Nanobody variants against a Methylobacterium histidine kinase

The target is a histidine kinase from Methylobacterium, possibly a single domain of it: MSVSDILNRACQSEGEEPAIVRLGHHAIELWRAAEEIGDPSLLAALRPLVEHIGRALARDVADEACMDDTLH

The starting nanobody, numbered sequentially along the chain, is: DVQLVESGGGLVQAGGSLRLSCAASGFTFSFYYMYWGRQAPGKGREWVSGISLDGGSTAYASSVKGRFTISRDNAKNTLYLQMNNLKPEDTALYYCARGLFVLFISRDEFLDHWGQGTQVTVSS

The predicted pose of the binder on its target:
Amino acid sequence: MSVSDILNRACQSEGEEPAIVRLGHHAIELWRAAEEIGDPSLLAALRPLVEHIGRALARDVADEACMDDTLH
Amino acid sequence: DVQLVESGGGLVQAGGSLRLSCAASGFTFSFYYMYWGRQAPGKGREWVSGISLDGGSTAYASSVKGRFTISRDNAKNTLYLQMNNLKPEDTALYYCARGLFVLFISRDEFLDHWGQGTQVTVSS
């Protein structure tokens, strides 16, 4: 399954989301919970994990997904 | 609680310059990628530029590369867009946004806050 196919299904499909997109959503919720706690040390500890997830998202989802006119 | 407030827009003649500011509050600014986007009348939203957490990496839409410069000051919780050599097609509502993951906007669902925008109008 190509990265493009995964992205198109996640953005325009009512079906199952790809695992990397689900990971992105979970990471956002984890981050928001940490922000509610308000512990800067916790946020600093989580930032590298969130960064790694972002890099994986960028490799697998390329900027052509839902925003075709946002190519850099 | 989270706020992004843009300023610095206005009317300018073609070839002119403007500097936009985005004041951030209610969150730890240095932990977020920041972006500028714009929306021209009757058109969809267009990503303009993005900047990494510490400002070490930047990206630009091809339509503005070489003319616009994104920057941030994490001590002041402020994002900037220096716009040079402005053209009538740069006329738009400019807004800033934040995200956790990537330098460019790849998915709207991962952007959770943006400002109301500041109008830039470029006359010929």

None of these binders has been made or assayed, so every structure and outcome is a computed prediction.

What does Y32->V + F101->Y do to the starting nanobody? Predicted affinity is far lower, and no reliable binding pose emerges. Binder Y32, in CDR1, hydrogen-bonds to target W31 and E35, which a valine side chain cannot do. Binder F101, in CDR3, lies against a nonpolar helical surface formed by target G24, A27, I28, V50, I53, G54 and L57, where a tyrosine hydroxyl might be buried without a partner. Either substitution could be responsible, and both are discarded.

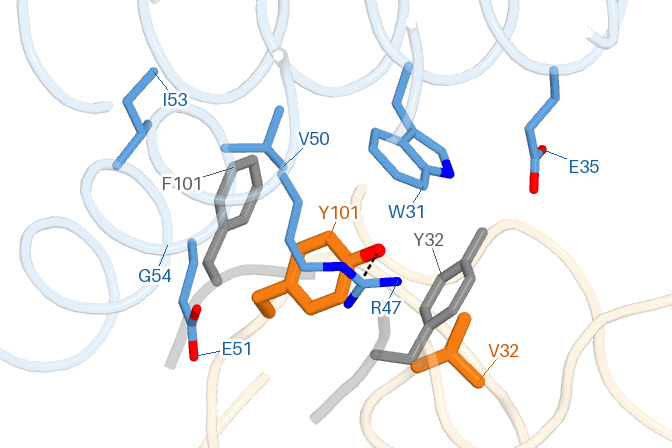
Y32->V + F101->Y is shown with old side chains in gray, new ones in orange and target residues, including W31, E35 and V50, in blue. Dashes in these pictures mark polar contacts in a single prediction; some don't hold up in repeat predictions, and the text doesn't count them.

How does F104->R + I105->G compare with the start? The modelled interface improves, making this the best design so far. Binder F104 only grazes target A58, and binder I105, R104 and G105 have no lasting contact with the target. The pose shifts, taking binder R107 off target V21 and bringing binder R98 near the like-charged target R32, so the contacts do not explain the gain. Removing two greasy side chains may suit this stretch of CDR3. Both substitutions are carried forward.

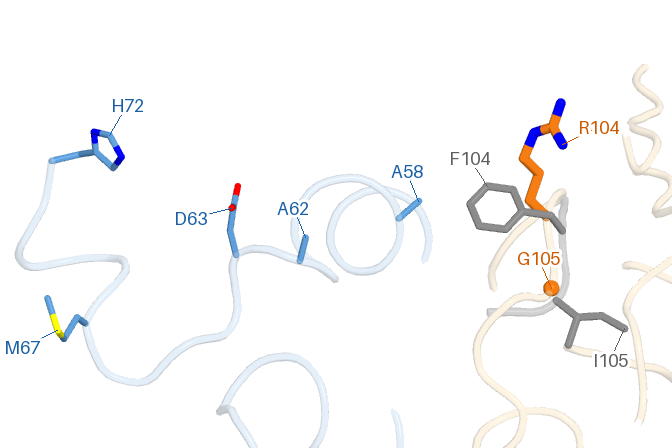
F104->R + I105->G appears with target A58, A62, D63, M67 and H72.

What follows from L100->N + D112->I? The pair is predicted to diminish binding sharply, leaving the nanobody without a convincing placement. In the best design so far, binder L100 rests on target I28 and W31 while a backbone hydrogen bond links it to target R47, and binder D112 forms a salt bridge with target R32. Asparagine brings a polar amide to a hydrophobic patch, and isoleucine removes the charge that complements the arginine. Both are plausible mismatches in CDR3, and neither is kept.

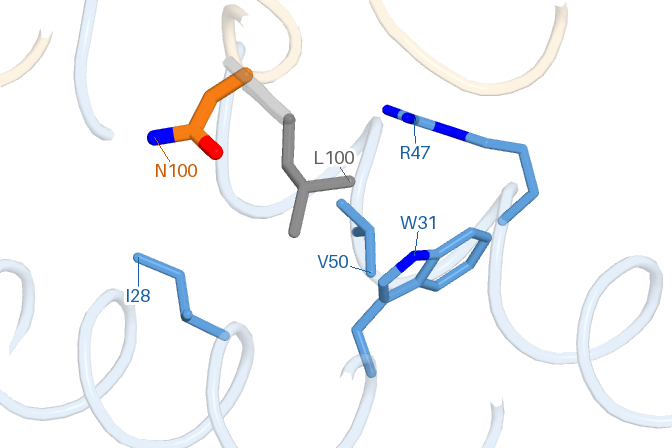
L100->N is drawn with target I28, W31, R47 and V50.

Does L53->T, in CDR2, help or hurt? It is expected to hurt badly and is dropped. Binder L53 leans against target R47, whereas the threonine variant has no dependable pose. Arginine offers a hydrocarbon stem as well as a charged tip, and leucine probably covers that stem better than a shorter, more polar side chain can. With only one substitution here, the loss can be assigned to position 53.

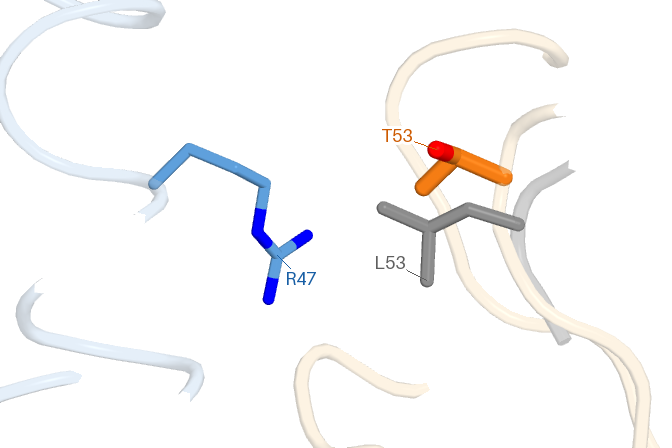
L53->T is shown beside target R47.

How does the design respond to Y33->H + L100->D? The modelled interface deteriorates severely, to the point that the new contacts cannot be trusted. Binder Y33, in CDR1, touches and hydrogen-bonds to target E51, a reach that the shorter histidine may not manage. Aspartate at 100 would place a charge against target I28 and W31, probably at a high cost in lost hydration. The two effects cannot be separated, and Y33 and L100 stay.

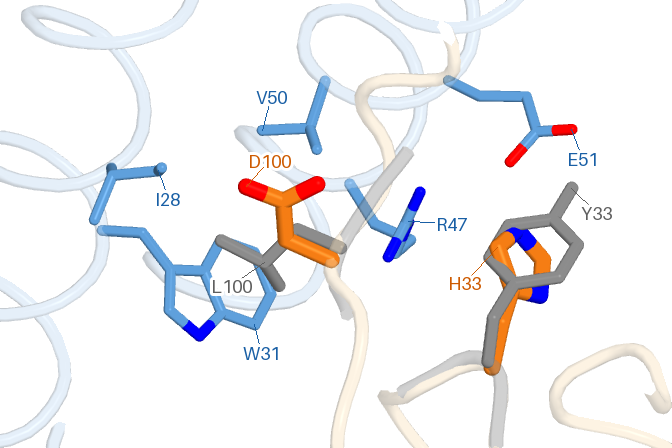
Y33->H + L100->D is pictured with target I28, W31, R47, V50 and E51.

What about L53->Y + L100->V? This variant is predicted to bind much more weakly, with no well-defined pose, and is set aside. Tyrosine may be too bulky for the place that binder L53 occupies against target R47. Valine keeps position 100 nonpolar, but it is shorter and branches closer to the backbone, so it may not span target I28 and W31. Shape seems to matter at one or both of these leucines.

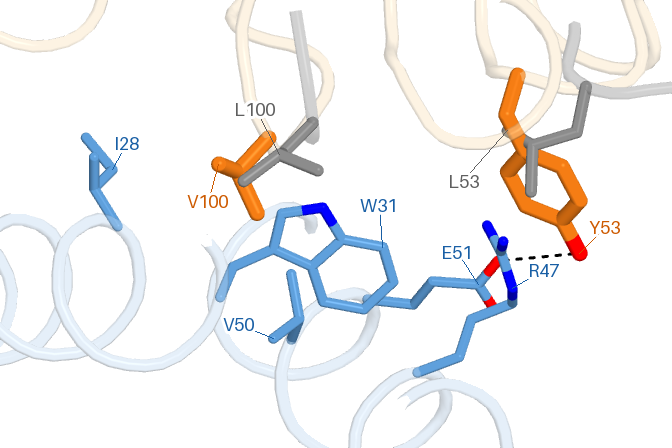
L53->Y + L100->V appears alongside target I28, W31, R47, V50 and E51.

What is the effect of Y32->H? Predicted affinity is higher, and H32 joins the best design so far. Tyrosine's hydrogen bonds to target W31 and E35 give way to histidine resting against W31. Meanwhile binder R98 is no longer close to target R32 and forms a salt bridge with target E35, binder L100 reaches target V50, and binder F31 settles on target A44. The smaller ring may free E35 for R98, replacing a repulsion with an attraction. Giving up hydrogen bonds can pay when neighbouring residues find better partners.

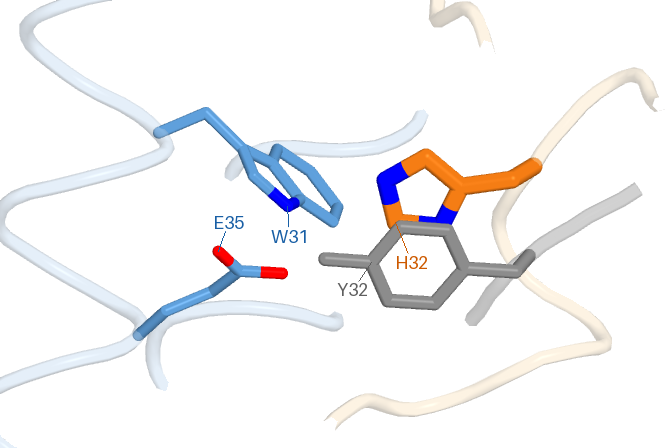
Y32->H is shown with target W31 and E35.

Where does A97->F + S106->V lead? It is predicted to boost binding, and both substitutions are carried forward. Neither CDR3 position holds a consistent contact with the target before or after, so the contacts offer no explanation. The larger side chains might steady the loop from within the nanobody, but that is conjecture, and neither can be credited alone.

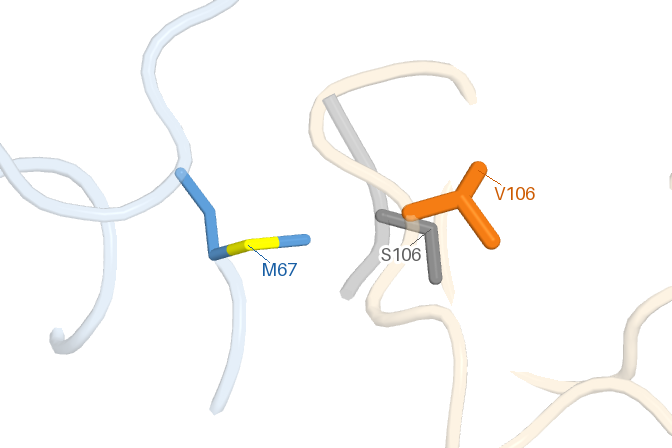
S106->V is drawn with target M67.

How does L53->I + F110->I fare? The modelled interface deteriorates greatly, so the pair is rejected. Binder I53 still touches target R47. Binder F110 in CDR3, however, covers target V21, G24, H25, I28 and L57, whereas I110 merely brushes target I28 and R32. As the pose moves, binder V102, E109 and D112 lose their packing on target G54, H25 and R32, respectively. The missing aromatic ring is the likelier cause, although this variant does not isolate it.

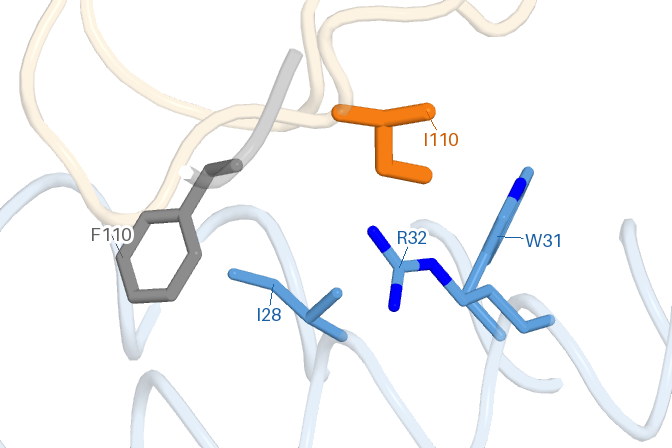
F110->I is pictured with target I28, W31 and R32.

What happens with R104->P? Predicted affinity is lower, and R104 stays. Neither side chain makes steady contact with the target, yet the nanobody shifts: its V102 moves from target G54 to R55, and its F110 leaves target V21. Proline restricts the backbone and removes a charge, either of which could alter how CDR3 presents the residues that do make contact.

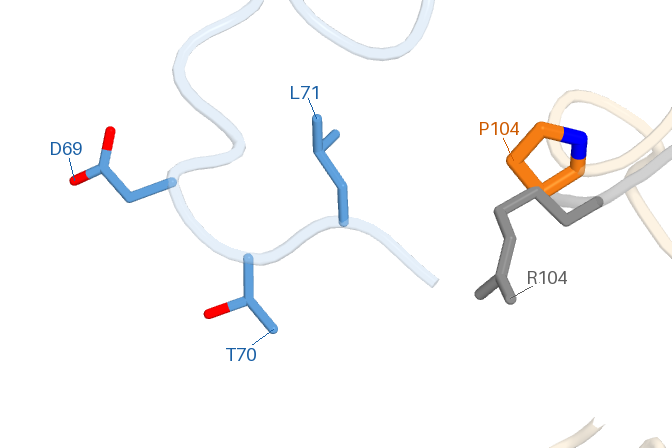
R104->P appears with target D69, T70 and L71.

What does F101->Q + R107->F bring? It is expected to hurt a great deal, and no credible pose is found. Glutamine puts a polar amide where binder F101 fills the nonpolar surface around target I28, V50 and L57. Binder R107, which lies against target V21 in the best design so far, trades a flexible charged chain for a rigid ring. The change at 101 looks more disruptive, but either may contribute, and neither is retained.

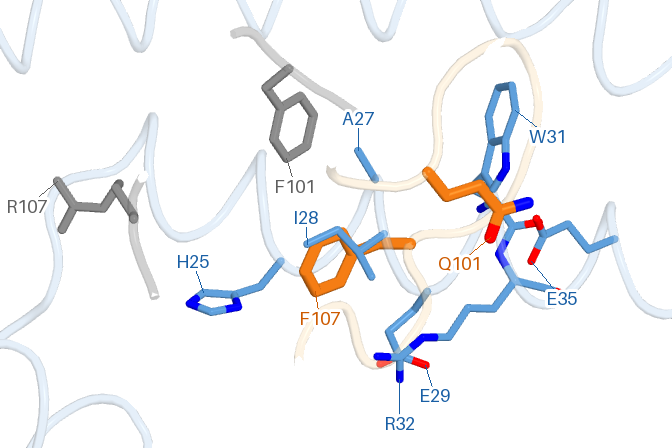
F101->Q + R107->F is shown with target residues including H25, A27, I28 and W31.

How does R104->L compare with the best design so far? It is predicted to bind far more weakly and is not adopted. Binder R104 has no persistent target partner, yet the leucine variant cannot be placed with confidence, a result the contacts leave unexplained. Taken with the proline variant, it suggests that this position prefers a charged or polar side chain, perhaps because it stays in water.

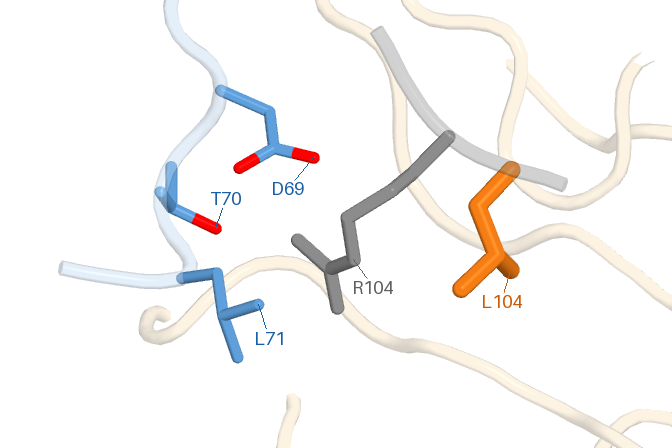
R104->L is drawn with target D69, T70 and L71.

What if H32->Y + R104->F restores two starting residues? Predicted affinity is much lower, so H32 and R104 remain. Binder Y32 recovers its hydrogen bonds to target W31 and E35, but the salt bridge from binder R98 to E35 disappears, supporting the idea that the two compete for this glutamate. Binder F104 finds no stable contact. The pose also shifts, with binder V102 exchanging target G54 for R55 and binder F110 losing target V21, just as with proline at 104. Both substitutions may therefore share in the loss.

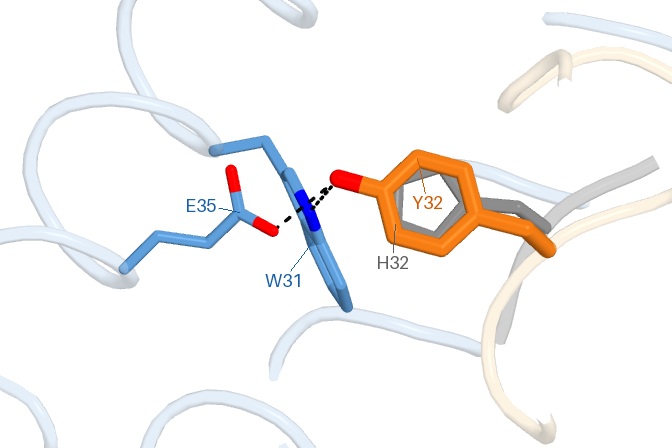
H32->Y is pictured beside target W31 and E35.

Which way does V106->P move the prediction? It is expected to diminish binding, and valine is kept. Neither residue engages the target in a sustained way, so no lost contact accounts for the result. Proline may force a backbone shape that suits CDR3 less well.

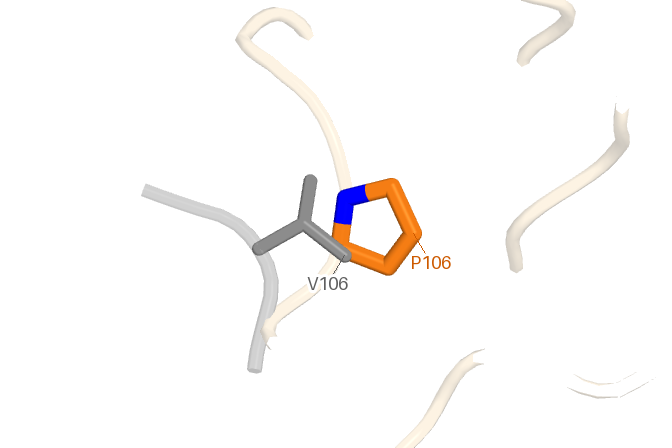
V106->P is shown with no target residue near enough to draw.

How does F31->L + F101->S turn out? Predicted affinity is far lower, with no trustworthy pose, and the pair is dropped. Binder F31, in CDR1, nestles against target W31, L43, A44 and R47 and has a backbone hydrogen bond to R47. Leucine may cover that patch less fully, while a small, polar serine at 101 would probably leave the surface around target I28, V50 and L57 mostly bare. The loss cannot be pinned on either substitution alone.

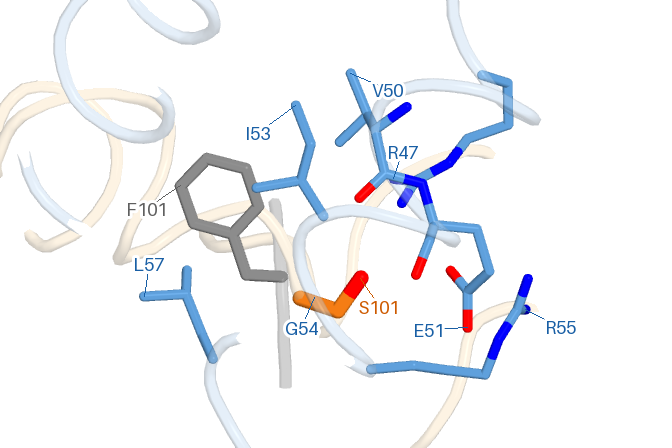
F101->S appears with target residues including V50, I53, G54 and L57.

What comes of F101->L? The modelled interface deteriorates, and F101 stays. Leucine keeps contact with target G24, I28, V50, I53, G54 and L57 but misses A27. The pose shifts and binder F110 comes off target V21. Framework residues R45 and W47 of the binder gain backbone hydrogen bonds to target L71 and D69, respectively, without making up the difference. Leucine appears to have suitable chemistry for this surface but fills it less completely than phenylalanine.

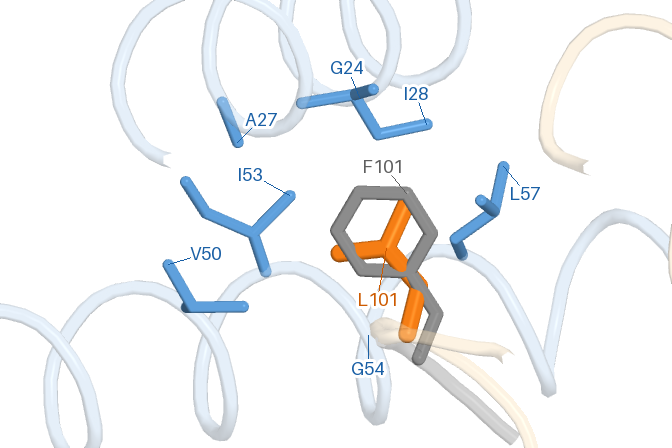
F101->L is drawn with target G24, A27, I28, V50, I53, G54 and L57.

What does F110->Y + D112->E do? The variant is predicted to bind more weakly and is not kept. In a shifted pose, binder Y110 still covers target G24, H25, I28 and L57, but hydrogen-bonds to the backbone of target V21 instead of resting against that residue. Binder E112 preserves the salt bridge with target R32 but loses aspartate's close packing there. Each side chain is a little longer than before, and one or both may fit less snugly.

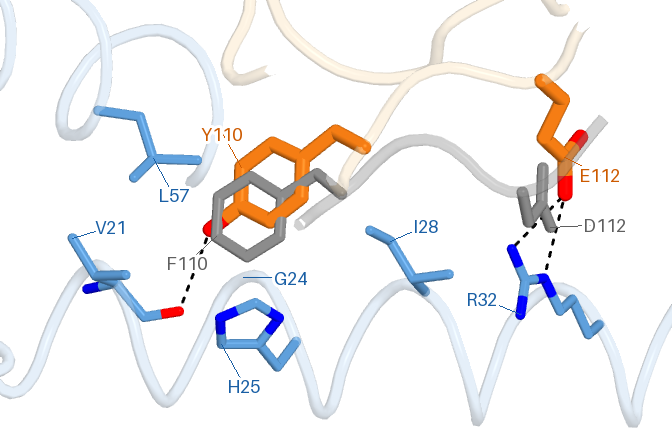
F110->Y + D112->E is pictured with target V21, G24, H25, I28, R32 and L57.

The best design overall carries Y32->H + A97->F + F104->R + I105->G + S106->V. Its interface is modelled with confidence, and it is predicted to bind far more tightly than the start. Its sequence is: DVQLVESGGGLVQAGGSLRLSCAASGFTFSFHYMYWGRQAPGKGREWVSGISLDGGSTAYASSVKGRFTISRDNAKNTLYLQMNNLKPEDTALYYCFRGLFVLRGVRDEFLDHWGQGTQVTVSS

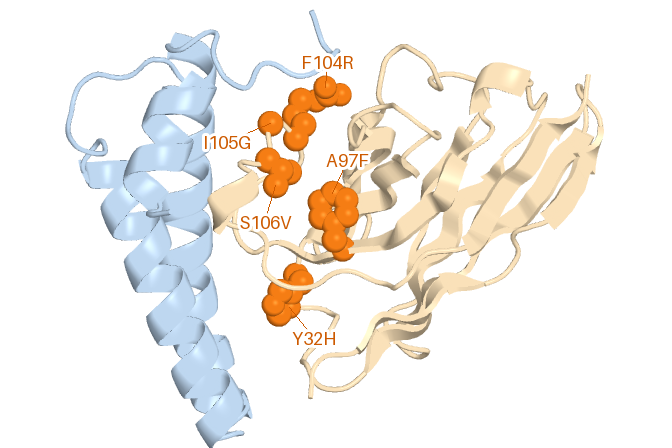
The final complex is shown with the target in pale blue, the binder in pale orange and the side chains that differ from the start as orange spheres.

Against this target, the predictions favor a nonpolar core laid across the helices. Binder F101 covers the surface between target G24 and L57, F110 spans target V21 to I28, and L100 meets target I28, W31 and V50. Beside them, binder F31 and L53 lie against target R47. Every variant that alters one of these five fares worse, although only positions 53 and 101 are tested alone. Around that core, the models favor matched polar partners: binder Y33 with target E51, binder D112 with target R32, and binder R98 with target E35, for which histidine at binder position 32 seems to leave room.

Elsewhere in CDR3, the predictions prefer arginine at 104 to a hydrophobic residue, while F97, G105 and V106 enter only as members of favorable pairs. They argue against polar or smaller side chains in the core, against proline at 104 or 106, and against assuming that an extra hydrogen bond outweighs a close fit.